Interviewer: The target is a DUF7739 domain-containing protein from Streptomyces, and the site spans strands and neighbouring helices. We start from an 87-residue minibinder.

Target: MGINISHGSNPWGQERLSYTSHANLGKQIAHVLTSSDWRKIQHLFTGRLPDDLLISPAQAGQIADVFAKAAQHPKMPRDWADTVRRWSAAGYRASQNGEPWSWS

Starting binder: MSPEIVEVIDELRRRIYAYDRRVGRAVERHLRALRRSRGPAALRAFRRFDRAFDRAADEAARRNPPGPEEPRIQRIILRLLELLAAA

Co-folded model of the target and the binder:
């Protein structure tokens, strides 16, 4: 089982990762962020999401900024950076389009 | 089924087996059924493959060191979904 990240009408998700890989990525992201930035997004990575989480367009933009910082950090492994960059781009698209950003 | 879709299914099969043989075995019948499917049945076959992959991949992520193979496979799965939805 895994997480699906999407916005707009997409029944299958636009980004995906298994729960275990998602948790592993969360640990890596936390490692390269300040405590302040991590607090903005830690709810996406701690435990299983209880139901479909809908993130407002404004919050999606703020979260996308944090993912962009993590992706470009020198200590972010290249293997993960591409995934985090794609997540940042998805959050920016949700924000720009005025669409809720779904994490399920 | 278009040659492009078949090529993506074959690439997906190869990458999954290279990543984790148990995952490959868990999804083998579903990938074969998907490859044979036509029309609306293709999305249903994809869904069965996807559920099997999701279960097996989580176990594989616990067995294997963190690395790039699962994210790459997930991206190919989503590309396959896009192609199937456009058909």
């Amino acid at each position: 089982m895994g997480i699906n990240i999407s916005h707009g009408s997409n029944p299958w998700g636009q980004e995906r990762l298994s729960y275990t890989s998602h948790a592993n990525l969360g640990k890596q992201i936390a490692h390269v962020l300040t405590s302040s930035d991590w607090r903005k997004i830690q709810h996406l990575f701690t435990g299983r999401l209880p139901d479909d989480l809908l993130i407002s367009p404004a919050q999606a933009g703020q979260i996308a900024d944090v993912f962009a910082k993590a992706a470009q950090h020198p200590k972010m492994p290249r293997d993960w950076a591409d995934t985090v960059r794609r997540w940042s781009a998805a959050g920016y698209r949700a924000s720009q389009n005025g669409e809720p950003w779904s994490w399920s | 089924m278009s040659p492009e879709i078949v090529e993506v299914i074959d690439e997906l099969r190869r990458r999954i087996y290279a990543y984790d043989r148990r995952v490959g075995r868990a999804v083998e019948r579903h990938l074969r059924a998907l490859r044979r499917s036509r029309g609306p049945a293709a999305l249903r076959a994809f869904r069965r493959f996807d559920r099997a992959f999701d279960r097996a991949a989580d176990e594989a992520a616990r067995r294997n060191p963190p690395g790039p193979e699962e994210p790459r496979i997930q991206r190919i799965i989503l590309r396959l979904l896009e192609l199937l939805a456009a058909a």

How do they meet?

Designer: Every structure and binding outcome here is a computed prediction, with nothing measured in an assay. The binder presents its third and fourth helices. Its D50 forms a salt bridge with target R16, while its D58 and E70 hydrogen-bond to the target stretch from S18 to S21. Each variant is made from the best design so far, the baseline.

Interviewer: Is binding gained or reduced with P66F+P68W?

Designer: Gained, by a large predicted margin. On helix 4, P68 rests against target D79, while the broader tryptophan also reaches W80. In the preceding loop, F66 finds no steady partner where proline grazed target N24 and W80. The backbone of binder A61 gains a hydrogen bond to target N24. Aromatic packing plausibly helps, though the mutations come together. Both enter the baseline.

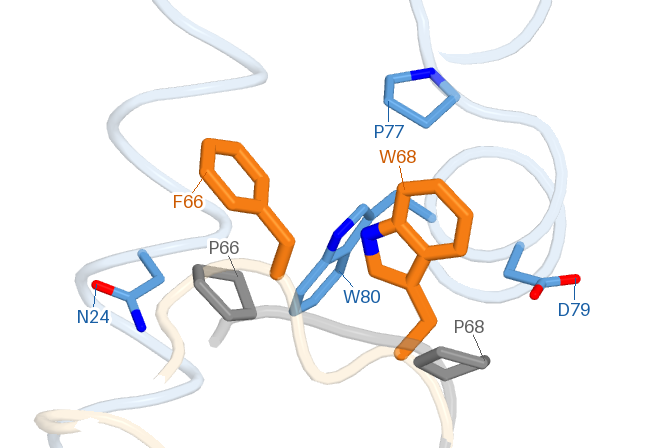
P68W+P66F near target N24, D79 and W80, with old side chains gray, new ones orange and target residues blue. These views use one predicted model apiece and draw its polar contacts as dashes; the discussion ignores those that don't recur across predictions.

Interviewer: Is D54R a neutral change as far as binding goes?

Designer: No, it's predicted to be beneficial, and it is kept. This helix 3 aspartate touches only target M1. Arginine also reaches target G2 and R16 and hydrogen-bonds to N4 and the I3 backbone, while binder F46 and R47 settle against target W12. These gains apparently outweigh placing a positive charge near R16.

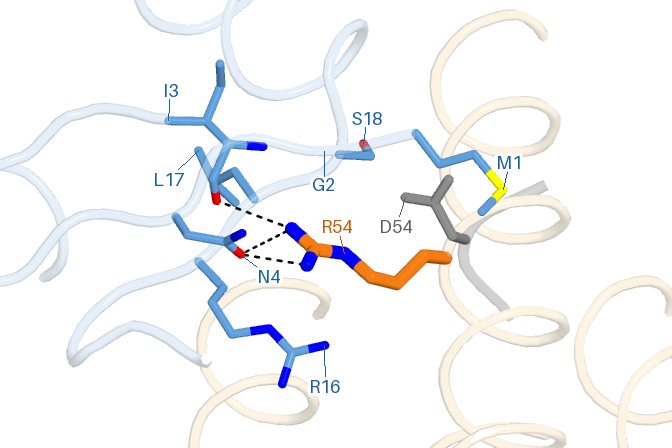
D54R beside target M1, G2, I3, N4 and R16.

Interviewer: Is A61Q+P71V harmful or helpful to the complex?

Designer: Harmful in the model, so the baseline stands. On helix 3, Q61 hydrogen-bonds to target S21 but gives up alanine's backbone bond to N24. On helix 4, valine keeps proline's contact with target L17 but loses W80 and T83. Either mutation could be responsible.

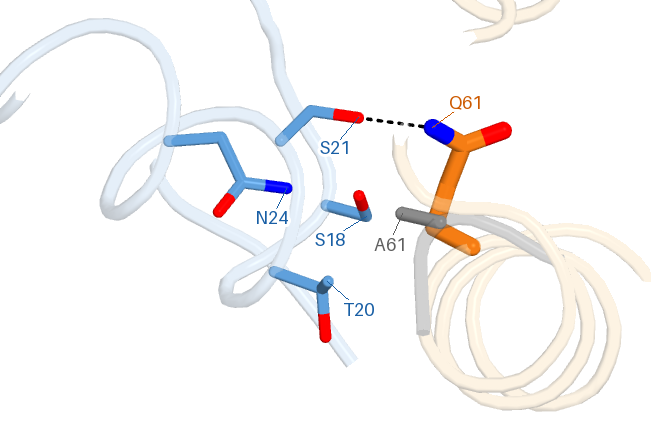
A61Q beside target T20, S21 and N24.

Interviewer: Does E70L gain or lose binding?

Designer: It loses heavily in the prediction, with no reliable placement of the binder. E70, on helix 4, hydrogen-bonds to the target's S18 backbone and the hydroxyls of S18 and S21. Leucine cannot accept those bonds, which probably removes an anchor.

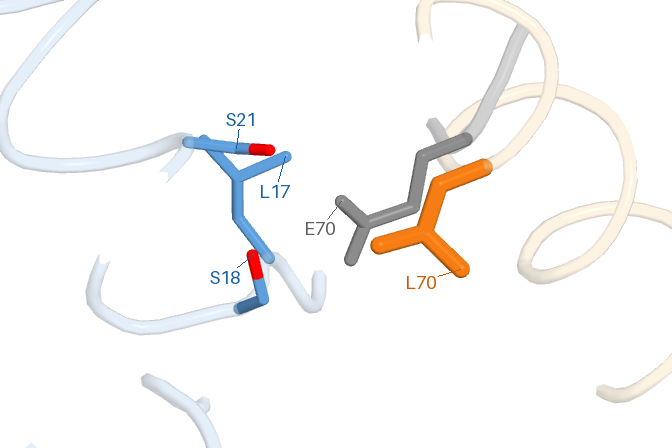
E70L with target L17, S18 and S21.

Interviewer: Is R54W+R62N+L78S neutral?

Designer: No, it's computed to be very detrimental. W54 lies against the target's strands without arginine's bonds to I3 and N4. On helix 4, L78 covers target W12, Q14 and R16, whereas serine only brushes Q14. N62, on helix 3, adds a hydrogen bond to the existing contact with target T20, apparently too little to compensate.

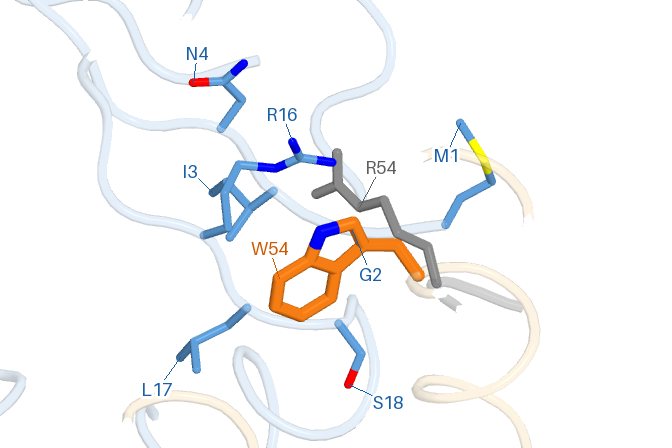
R54W near target M1, I3, N4 and R16.

Interviewer: Does E7A harm or help the complex?

Designer: Neither; it's predicted to be roughly neutral and is not kept. Neither side chain at this helix 1 position steadily touches the target.

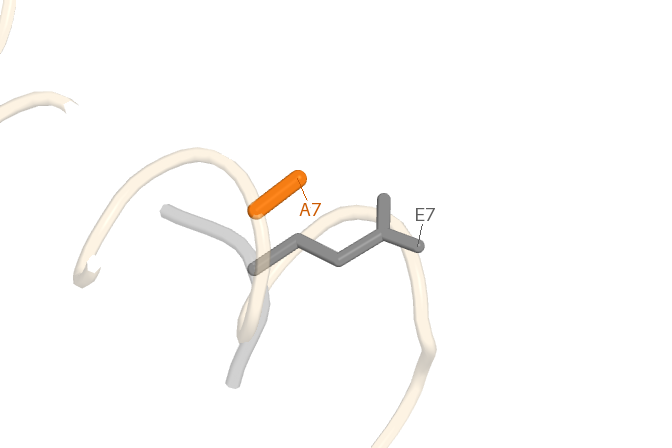
E7A, with no target residue close enough to draw.

Interviewer: Is binding gained or reduced with A33E?

Designer: Neither; predicted binding is about unchanged. This helix 2 position has no lasting target contact with or without the charge, and alanine stays.

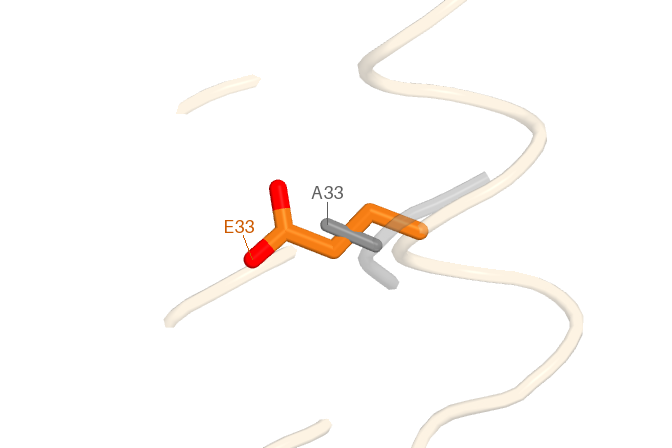
A33E, with no target residue within drawing range.

Interviewer: Is R51V a neutral change?

Designer: Yes, about neutral in the model, and the baseline stays. Although on helix 3, neither residue engages the target steadily. Binder Q74 loses its hydrogen bond to target R16, suggesting that bond is dispensable here.

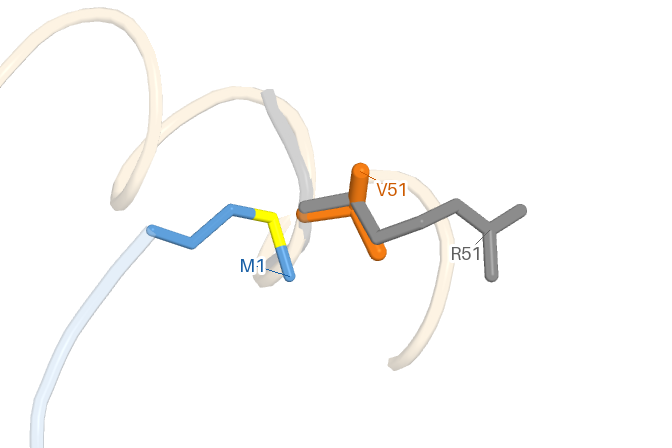
R51V with target M1.

Interviewer: Is P65W+G67I+P71S harmful or helpful?

Designer: Helpful, the prediction says, and all three are carried forward. In the loop, G67 only skims target W80, but isoleucine fits against S21, L25, W80 and T83. P65 grazes target N24, whereas W65 bonds to it through its backbone and lies against N24, K27 and W80. S71 surrenders most of proline's packing, so the gain likely comes from the loop covering more nonpolar surface.

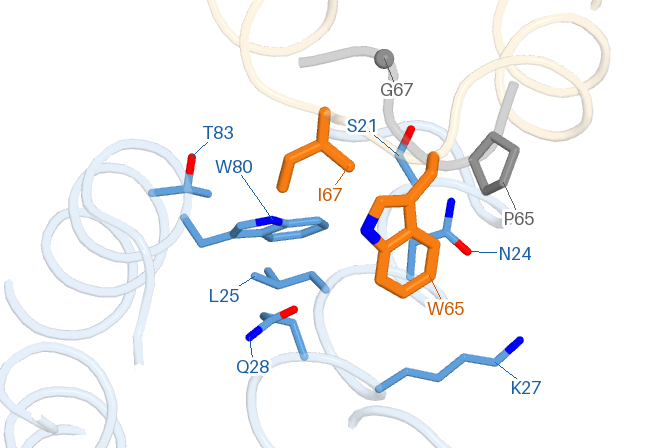
G67I+P65W near target N24, L25, K27 and W80, with the old binder laid onto the new pose.

Interviewer: Does binding rise or fall with W68P?

Designer: It's predicted to fall, so tryptophan stays. Restoring proline retains target D79 but loses W80, and the binder's loop slips away from target K27 and T83. This isolates a contribution from W68, whose ring may both cover W80 and support the loop.

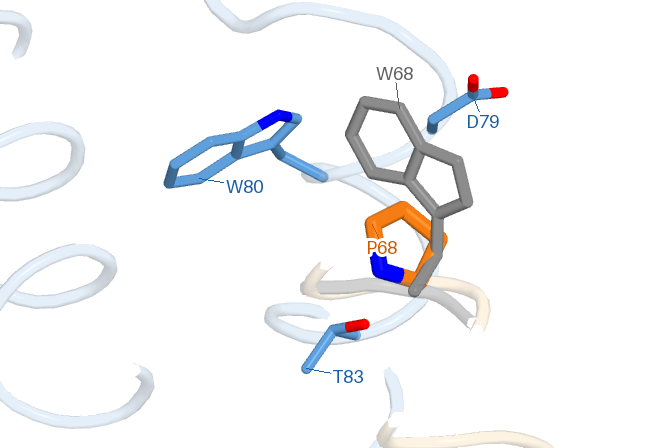
W68P beside target D79, W80 and T83.

Interviewer: Is W68R+L78Q neutral for binding?

Designer: No, it's modelled as detrimental. R68 gains a backbone hydrogen bond to target D79 but abandons W80. Q78 bonds to the backbone of target W12 and G13, in place of leucine's packing against W12 and Q14. Binder R54 also loses its bond to target I3. The new polar contacts seem a poor trade.

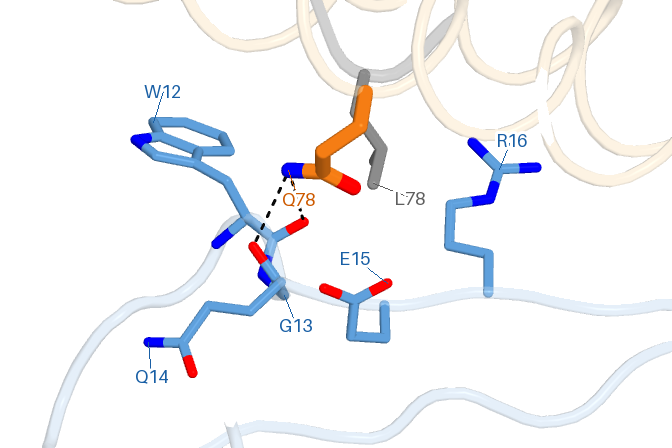
L78Q with target W12, G13, Q14 and R16.

Interviewer: Does A61Q+F66I+R75W hurt or help?

Designer: It hurts predicted binding greatly. Q61 adds a hydrogen bond to target N24, but binder W65 loses its own. I66 lacks phenylalanine's contact with target W80, acquired when the loop changed. On helix 4, R75 lies against target R86 despite their like charges, while W75 merely grazes Q14. The blame cannot be divided.

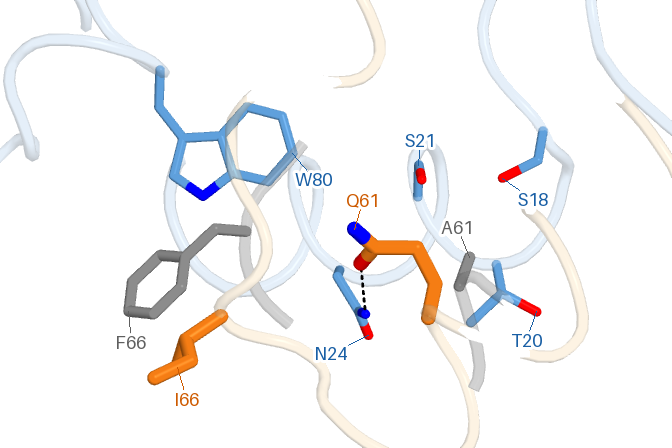
A61Q+F66I near target T20, S21, N24 and W80.

Interviewer: Is binding gained or reduced with D58R+A61M+W68P?

Designer: Sharply reduced in the model, which finds no dependable arrangement. D58, on helix 3, hydrogen-bonds to the target's Y19 and T20 backbone and the T20 hydroxyl, and arginine cannot replace it as an acceptor. Methionine may crowd target T20 and S21 where alanine fits, and W68P is already unfavorable alone.

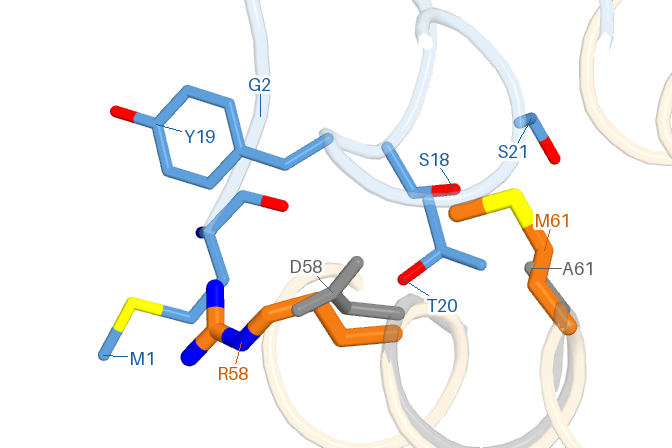
D58R+A61M near target Y19, T20 and S21, with the variant laid onto the baseline's pose.

Interviewer: Is L78E a neutral change?

Designer: No, it's predicted to be strongly detrimental. Leucine's packing against target W12, Q14 and R16 gives way to glancing contacts with W12, G13 and Q14. Glutamate forms no salt bridge with R16, and its charge is probably costly to bury here.

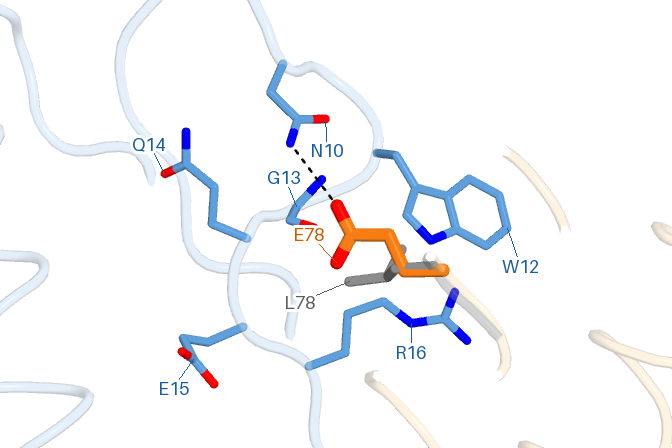
L78E beside target W12, G13, Q14 and R16.

Interviewer: Is E70Y harmful or helpful to the complex?

Designer: Very harmful, with no trustworthy complex predicted. Tyrosine has a hydroxyl, but its bulky ring presumably cannot reproduce the carboxylate's bonds to target S18 and S21.

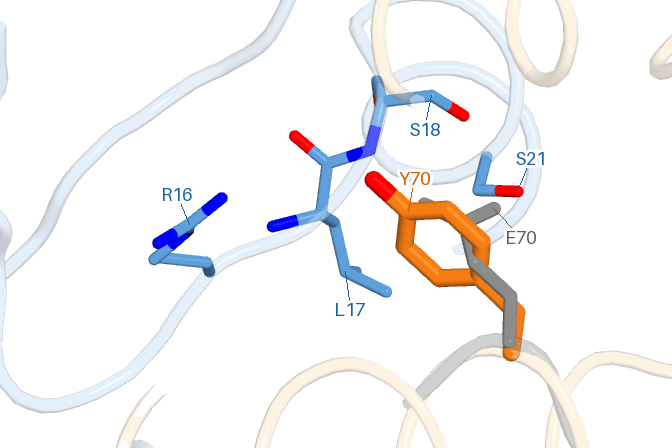
E70Y near target S18 and S21, with the variant laid onto the baseline's pose.

Interviewer: Does F66W+I67K+R75E gain or lose binding?

Designer: Predicted binding drops steeply, and the binder's position becomes uncertain. Lysine would put a charge where I67 meets target L25 and W80, a plausible cause. But W66 also enlarges a ring that touches target W80, and E75 reverses the charge beside target R86. Any attraction there doesn't rescue the combination.

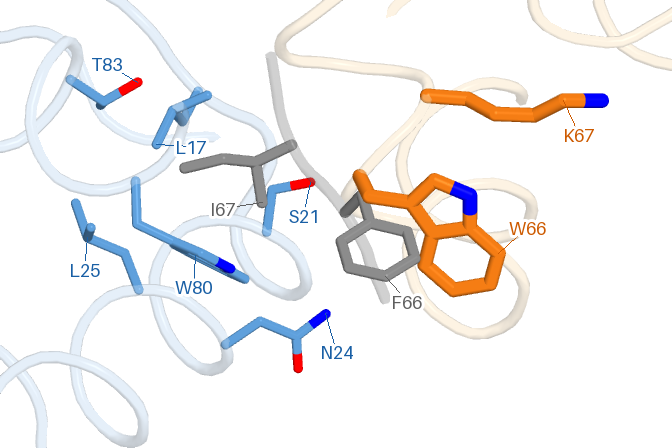
I67K+F66W near target L25, W80 and T83, with the variant laid onto the baseline's pose.

Interviewer: Is W68P+E70Y neutral?

Designer: No, it's computed to be highly detrimental, without a settled binding mode. Each mutation is unfavorable alone, and together they remove the ring against target W80 and the carboxylate at target S18 and S21.

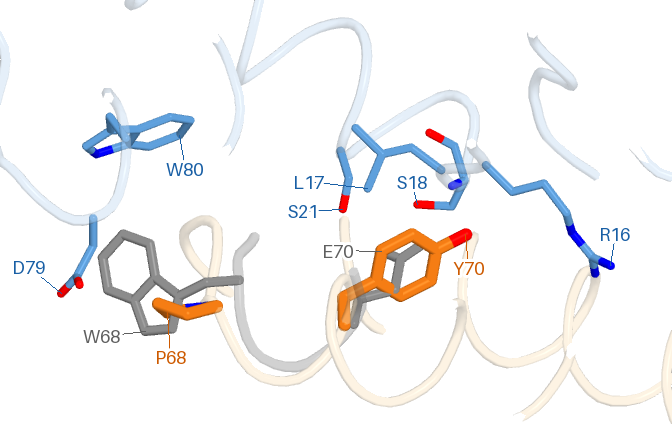
E70Y+W68P near target S18, S21, D79 and W80, with the variant laid onto the baseline's pose.

Interviewer: Does S71I+Q74Y harm or help?

Designer: It does great harm in the prediction. I71 packs against target L17 and T83, where serine only brushes L17. Y74, also on helix 4, loses glutamine's hydrogen bond to target R16 but contacts R16 and L17. Binder R54 shifts its backbone partner from target I3 to G2 and leaves R16. The added bulk may displace the helices, but the contacts don't explain so large a drop.

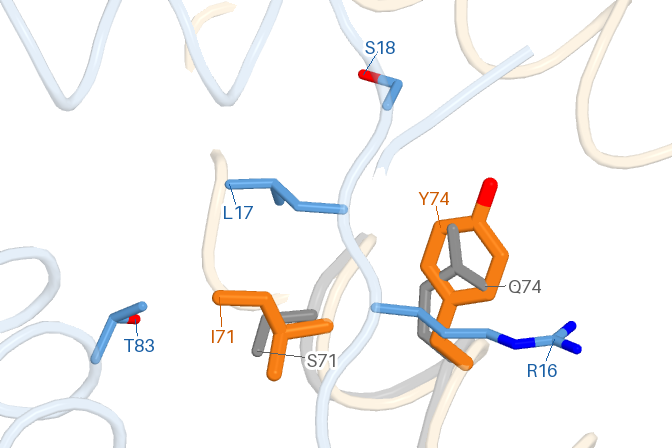
Q74Y+S71I with target R16, L17 and T83.

Interviewer: Is binding gained or reduced with W65N?

Designer: Neither; it's predicted to be about unchanged, so W65 stays. Asparagine still hydrogen-bonds to target N24 and touches W80, though it misses K27. A large ring appears unnecessary here.

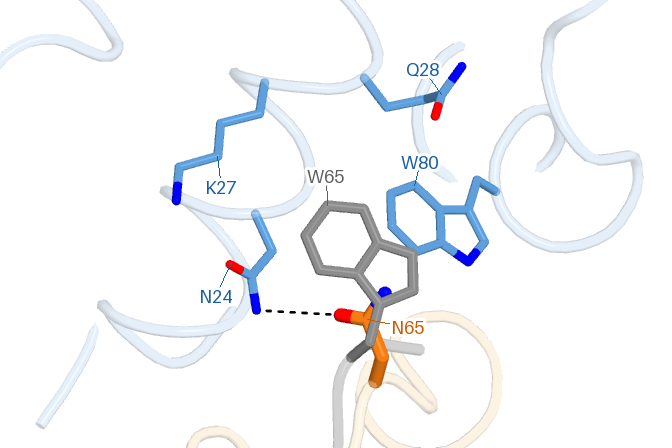
W65N beside target N24, K27 and W80.

Interviewer: Which design is best overall?

Designer: The one carrying D54R+P65W+P66F+G67I+P68W+P71S. It is predicted to bind far better than the start, with a confidently modelled interface.

Final binder: MSPEIVEVIDELRRRIYAYDRRVGRAVERHLRALRRSRGPAALRAFRRFDRAFRRAADEAARRNWFIWEESRIQRIILRLLELLAAA

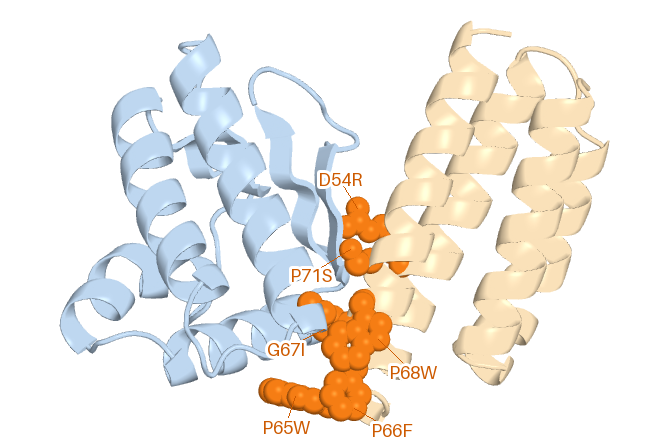
The whole final complex, target pale blue and binder pale orange, with side chains that differ from the start as orange spheres.

Interviewer: What does this target want from a binder?

Designer: The predictions favor a polar centre with nonpolar packing on both sides. At the centre, binder E70 supplies a carboxylate to target S18 and S21. Binder D58 bonds to target Y19 and T20, with the small A61 alongside, though neither is changed alone. Along the target's strands, the predictions favor binder R54 reaching I3 and N4, and the nonpolar L78 against W12, Q14 and R16. Around target W80 they favor binder W68 and probably a hydrophobic I67, while position 65 accepts tryptophan or asparagine.

They disfavor leucine or tyrosine at 70, proline at 68 and glutamate at 78. Variants with larger residues at 61 or other polar ones at 78 also fare worse, though always alongside other mutations. The changes at 7, 33 and 51, which lack steady target contacts, offer no predicted gain.